# Designing a minibinder against human C11orf68

A tryptophan in a loop, with tyrosines and arginines for neighbours, marks one side of this site on human UPF0696 protein C11orf68. Nearby, an N-terminal helix presents alanines, methionines and acidic residues.

Target sequence: EDGFTAEHLAAEAMAADMDPWLVFDARTTPATELDAWLAKYPPSQVTRYGDPGSPNSEPVGWIAVYGQGYSPNSGDVQGLQAAWEALQTSGRPITPGTLRQLAITHHVLSGKWLMHLAPGFKLDHAWAGIARAVVEGQLQVAKVSPRAKEGGRQVICVYTDDFTDRLGVLEADSAIRAAGIKCLLTYKPDVYTYLGIYRANRWHLCPTLYESRFQLGGSARGSRVLDRANNVELT

Starting binder, 92 residues: SVTIRVEIRKGDRTYRFYWVVDSPEELRRFIEWILEWLRYLGVDEVTVEVKADSPEEAREIAEILRELFKELGFKDVTIRVEGDKVEVTGTL

Predicted structure:
Amino acid sequence: EDGFTAEHLAAEAMAADMDPWLVFDARTTPATELDAWLAKYPPSQVTRYGDPGSPNSEPVGWIAVYGQGYSPNSGDVQGLQAAWEALQTSGRPITPGTLRQLAITHHVLSGKWLMHLAPGFKLDHAWAGIARAVVEGQLQVAKVSPRAKEGGRQVICVYTDDFTDRLGVLEADSAIRAAGIKCLLTYKPDVYTYLGIYRANRWHLCPTLYESRFQLGGSARGSRVLDRANNVELT
Amino acid sequence: SVTIRVEIRKGDRTYRFYWVVDSPEELRRFIEWILEWLRYLGVDEVTVEVKADSPEEAREIAEILRELFKELGFKDVTIRVEGDKVEVTGTL
């Protein structure tokens, strides 16, 4: 381990942002076209750089589905970063509460549930379920990484509008489980990404706020959700 | 710790990335890697802004960045050092 593994992964993900995306946008595309689009572009077959025999001839950074209510709004990221710099030089303690308040003040409230799956039917089936949930309005926005040449696990990101709205985050978890997804989910607020906090750090901040584990026969939501910051089970 | 902002222009798009590393030595390794990666991706312009812990560290970092942009073949390199901040811009 070279001490930058998380930063390298973040840089690779950001580089993917610079390449074209394959997008199904429910705001401009009829829902009846979704199944054909999913069959044409299964994430296990869409290649990062347009390999021979894949459905794409050009690089693809991300495959995404935008719901009817999708409104791109990152908030005041520049103001957030400036306030973070000032805080670091102020001598005041930096805590998870500090970051929460910065995020609220600057309206950088989005976050995402993450799941990691190997290429193949299980990934494509999970993605199709998520994509349908987005188009049907149970989820707002999701994306999935394309297949890398090395064949490693791919990631599905399911976005929520406000990480401070615990009920909204838990409702998204429930919608993911209703789509038949049984793997481990982790939830990360975007504020940590915008401040470059990806892993262990000198402030002991944890970018993973929640973990969700599938639970057959669970009482309320079909999953058990752990609050990582307070080490408290929410369900 | 050292705060790094990288602004990248590719075509009509601009991308902004933000990192924190623990030392100038870690900064050098990370920036070398990211600049090599961006050259491979064929970006048009890269601006690296670093906020150091002191003006002395900022000057050290400025020299590190100057060497890296030169070694990696960036053109039209401009460097600004103001207090504890360094900004380097280069094109490919």

Every structure and outcome here reflects a computed view of the interface, and none comes from the bench. Each design applies replacements to the template, meaning the best binder so far.

## 1. T14R+W33L

The predicted interface for T14R+W33L is better than that of the starting binder, which cannot be placed on the target with confidence. Leu33, in the binder's first helix, rests against target His8 and Ala11, while Arg14, in its second strand, makes no lasting contact. A smaller side chain at 33 may let the two helices meet, although this design alone cannot separate the replacements. The pair is carried forward.

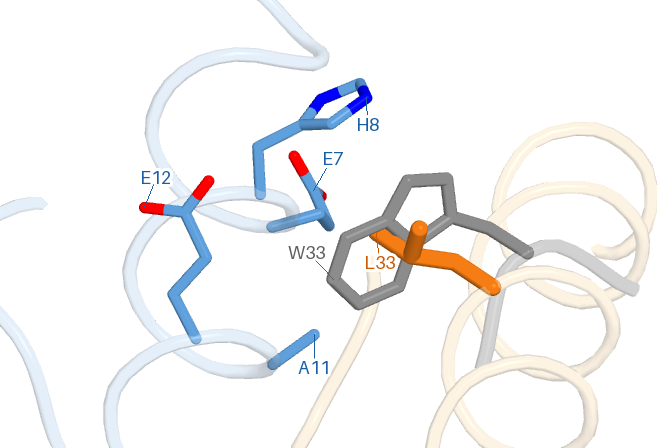
W33L, with the old side chain in gray, the new one in orange, and target Glu7, His8, Ala11 and Glu12 in blue. Dashes in these pictures mark polar contacts in a single prediction; the text goes by what most predictions agree on, which may be fewer bonds.

## 2. K51R

Set against the template, K51R is indistinguishable in predicted binding. In the binder's third strand, Lys51 grazes target Thr89, whereas arginine packs against it. Binder Tyr18 gains a backbone hydrogen bond with target Gly196, but contacts with target Ala10, Met18 and Tyr49 are lost, perhaps cancelling the gains. Lys51 stays.

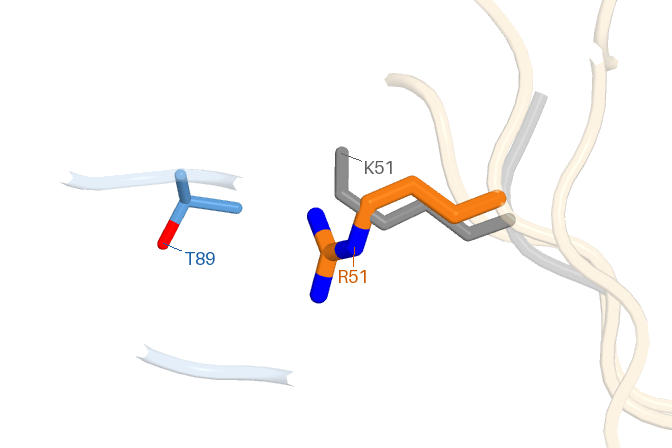
K51R beside target Thr89.

## 3. F17A

The binder is altered by F17A, and its modelled grip loosens greatly. Phe17, in the second strand, lies against target Met14 and Met18; with alanine, the binder no longer has a reliable placement. Aromatic rings pack well against methionine, and a methyl group probably cannot fill the same space. Phe17 is retained.

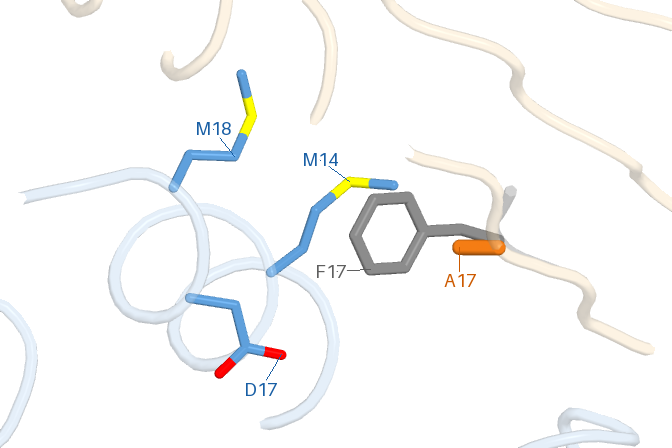
F17A with target Met14, Asp17 and Met18.

## 4. E26K

For E26K, the computed interface is far better than the template's. Glu26, in the binder's first helix, holds a negative charge close to target Glu7. Lysine instead packs against target Phe4 and Glu7 and hydrogen-bonds to the Gly3 backbone. Binder Phe17 also reaches target Asp17, while binder Leu33 loses target Ala11. Relief of repulsion, together with the new contacts, plausibly explains the gain. This becomes the template.

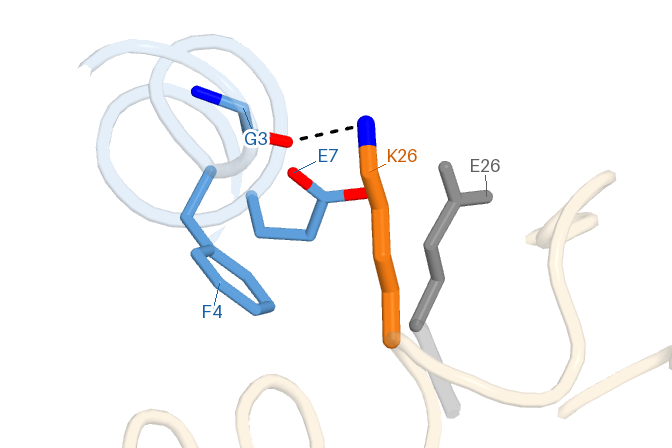
E26K with target Gly3, Phe4 and Glu7.

## 5. Y40L

Compared with the template, Y40L is predicted to bind about equally well. Tyr40, in the binder's first helix, only brushes target Tyr49, and leucine finds no steady partner. Contacts elsewhere along that helix come and go, and the ring appears to contribute little. The template is unchanged.

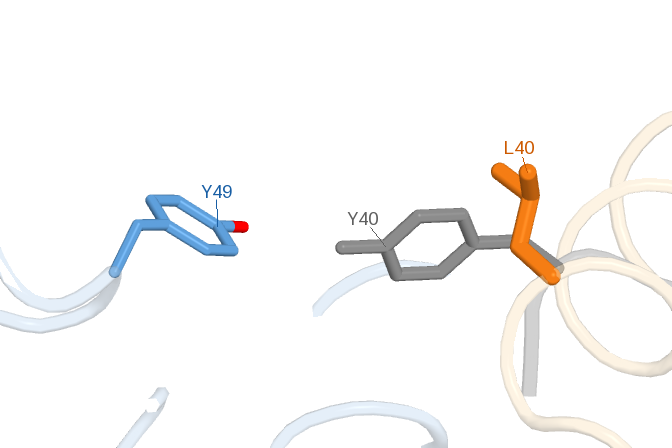
Y40L near target Tyr49.

## 6. R14T

R14T tightens the binder's predicted grip. Neither side chain at this second-strand position touches the target consistently, so the contacts do not explain the gain. Since restoring the original threonine helps, W33L is the likely source of the improvement in design 1. Thr14 is carried forward.

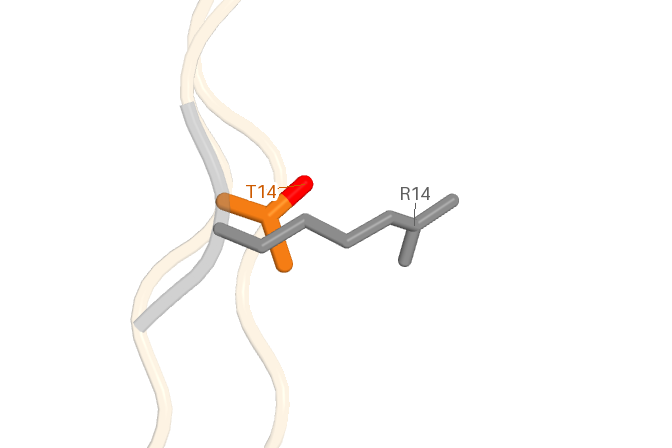
R14T, with no target residue close enough to draw.

## 7. T3R+K26E

The modelled interface for T3R+K26E is slightly worse than the template's. Arg3, in the binder's first strand, packs against target Glu85, which threonine hardly reaches. Restoring binder Glu26 gives up packing on target Phe4 and Glu7 and brings like charges together again. However, it also forms a salt bridge with target Arg199 and a hydrogen bond to Tyr198, which may soften the cost. Neither replacement is kept.

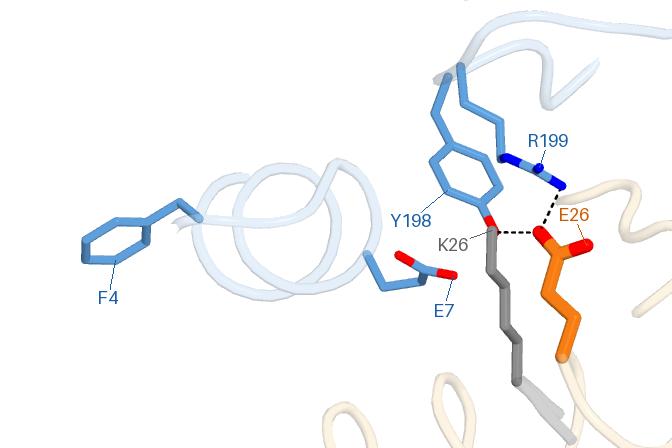
K26E with target Phe4, Glu7, Tyr198 and Arg199.

## 8. K26E+E36R

Against the template, K26E+E36R shows slightly inferior predicted binding. Binder position 36, in the first helix, has no stable target contact with either charge. Binder Glu26 again trades lysine's packing for a like charge beside target Glu7, making it the likelier cause, despite new packing elsewhere on target Trp84, Tyr198 and Arg202. The template stands.

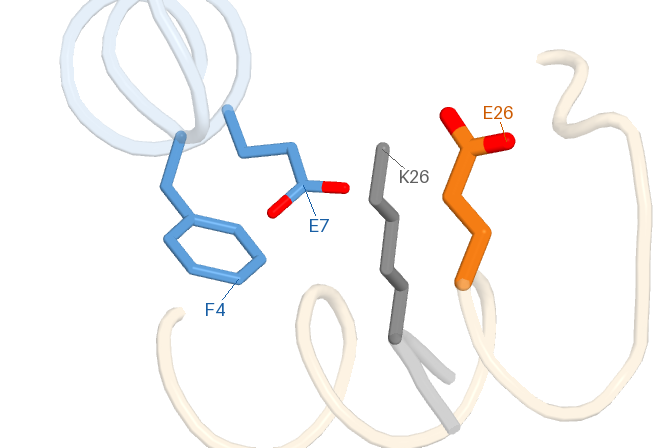
K26E with target Phe4 and Glu7.

## 9. K26R

K26R leaves the expected grip about as it was. Like lysine, binder Arg26 packs against target Phe4 and Glu7. It also makes a salt bridge with Glu7 and a hydrogen bond to the Gly3 backbone, to no clear benefit. The two long, positive side chains seem interchangeable here, and Lys26 remains.

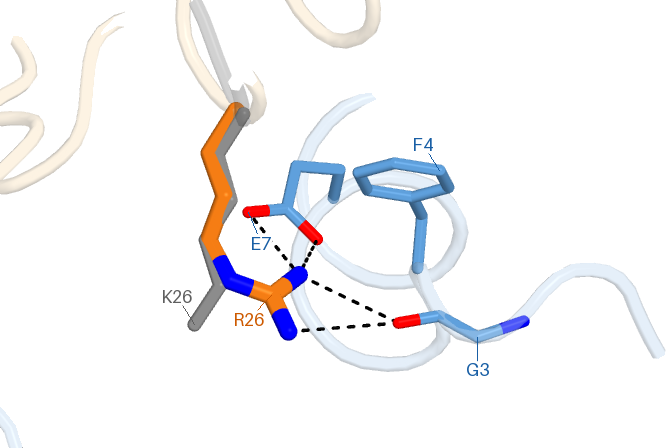
K26R with target Gly3, Phe4 and Glu7.

## 10. T3L+K26E

The predicted interface for T3L+K26E is far worse than the template's. Binder Leu3 presses on target Glu85, which threonine only skims, and binder Glu26 again sits near target Glu7. Binder Phe17, Trp19 and Phe30 lose contact with target Asp17, Met14 and Ala10, respectively. The drop exceeds those in designs 7 and 8, suggesting an added cost from placing a nonpolar side chain against a carboxylate, though T3L is not tested alone. Both replacements are dropped.

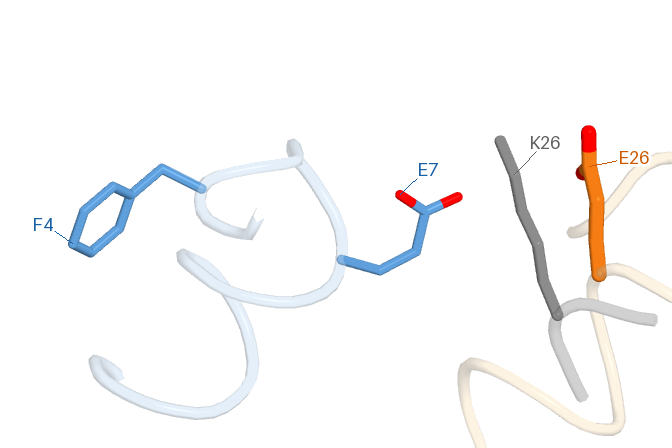
K26E beside target Phe4 and Glu7.

## 11. K26E+L41M

Set beside the template, K26E+L41M is slightly superior in computed binding. Met41, in the binder's first helix, covers target Ala15 and Met18 as leucine does, though its flexible chain may fit more easily. Binder Glu26 faces target Glu7 but also bonds with Tyr198 and Arg199, as in design 7. Binder Ser1 gains a hydrogen bond to target Gln88, and packing on target Trp84 and Tyr198 is added. Neither replacement can take sole credit, and both enter the template.

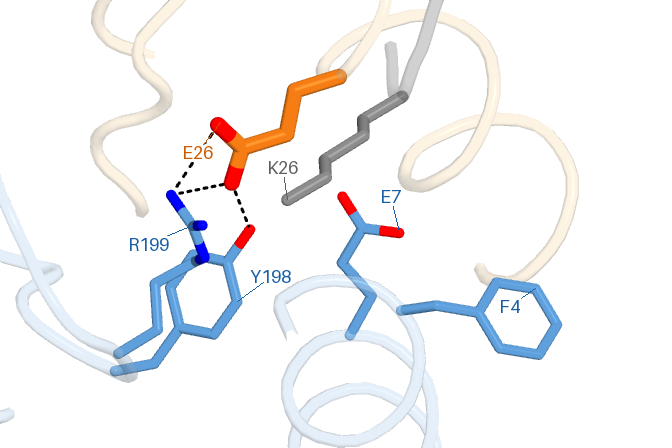
K26E among target Phe4, Glu7, Tyr198 and Arg199.

## 12. K10L+M41L

With K10L+M41L, the modelled grip is much looser. Lys10, in the binder's first strand, has no regular target partner, and leucine just reaches target Met18. Binder Leu41 keeps methionine's contacts, yet hydrogen bonds to target Gln88 and Tyr198 disappear, as does the backbone bond between binder Val20 and target Gly196. These losses hint that the binder shifts, but the local contacts do not show why. The pair is discarded.

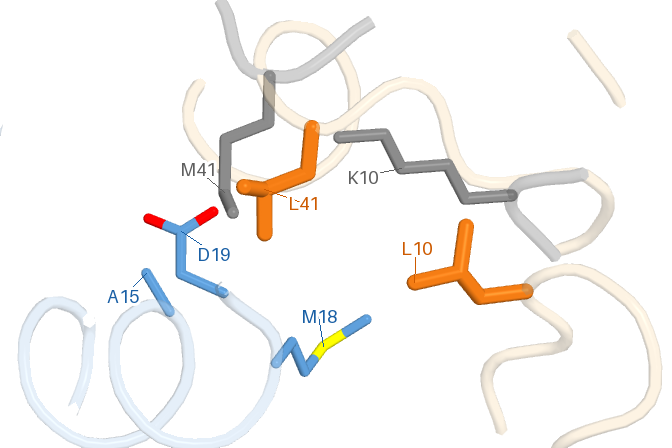
K10L+M41L with target Ala15, Met18 and Asp19.

## 13. M41L+D53R

The computed interface for M41L+D53R is about equal to the template's. Binder Leu41 still covers target Ala15 and Met18, and binder loop position 53 has no steady contact before or after. Binder Glu26 loses its bonds to target Tyr198 and Arg199, while binder Trp19 gains one to Tyr198. Leucine thus seems acceptable at 41, which points to K10L, alone or in combination, as the problem in design 12. The template keeps Met41 and Asp53.

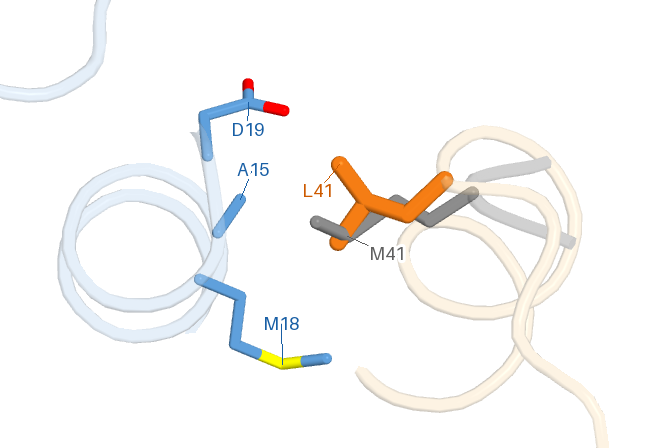
M41L with target Ala15, Met18 and Asp19.

## 14. R16Y+E26L

Compared with the template, R16Y+E26L is predicted to bind slightly better. Binder position 16, in the second strand, engages the target steadily in neither form. Binder Leu26 gives up glutamate's polar bonds but packs against target Phe4, Glu7 and Arg199, while binder Ile34 loses target Ala11. A neutral side chain may suit a spot between opposite charges, although R16Y could also contribute. Both are kept.

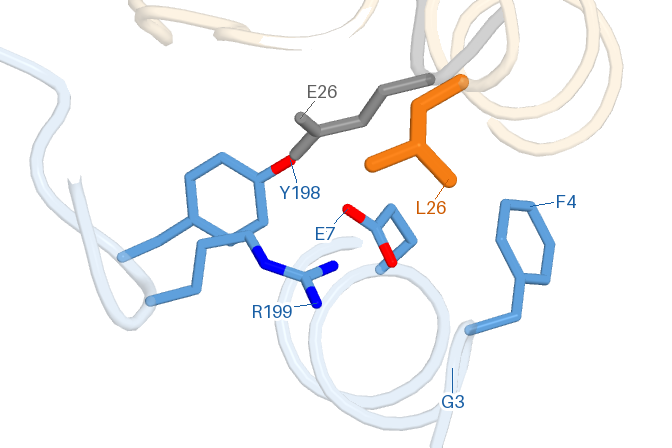
E26L with target Gly3, Phe4, Glu7, Tyr198 and Arg199.

## What the target wants from a binder

Design 14 is the best overall. It differs from the start by R16Y+E26L+W33L+L41M, and its predicted interface is confident and far better.

Final sequence: SVTIRVEIRKGDRTYYFYWVVDSPELLRRFIELILEWLRYMGVDEVTVEVKADSPEEAREIAEILRELFKELGFKDVTIRVEGDKVEVTGTL

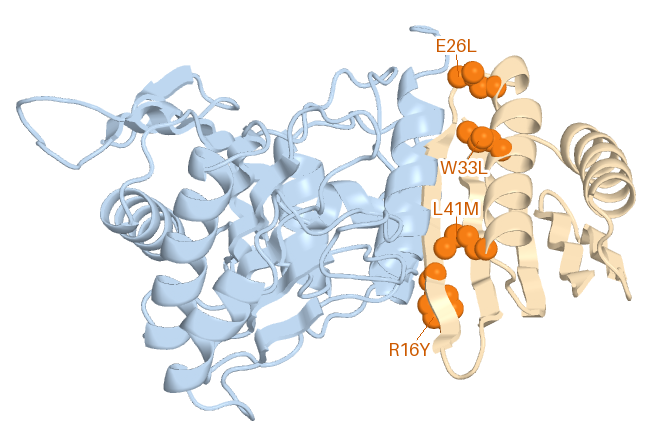
The final complex, with the target in pale blue, the binder in pale orange and side chains that differ from the start as orange spheres.

The predictions favor a hydrophobic face against the target's N-terminal helix. An aromatic ring at binder position 17 covers target Met14 and Met18, supported by binder Ile8, Tyr15, Ile34, Leu38 and methionine or leucine at 41. Binder Phe30, Leu33 and Trp37 lie over the target's alanines, with leucine apparently preferred to tryptophan at 33. At binder position 26, lysine, arginine or leucine can pack against target Phe4 and Glu7 without repelling the glutamate.

The second strand also meets the other side of the site, through positions these designs do not vary. Binder Tyr18 packs against target Trp84 and hydrogen-bonds to Glu85, binder Trp19 meets target Tyr198, and binder Val20 touches target Trp203 while pairing with the Gly196 backbone.

The predictions disfavor alanine at binder position 17 and, in most combinations, glutamate at 26. Less certainly, they also disfavor leucine at 3 or 10. Arginine at 14 fares worse than threonine, and designs adding arginine at 3, 36, 51 or 53 show no predicted gain.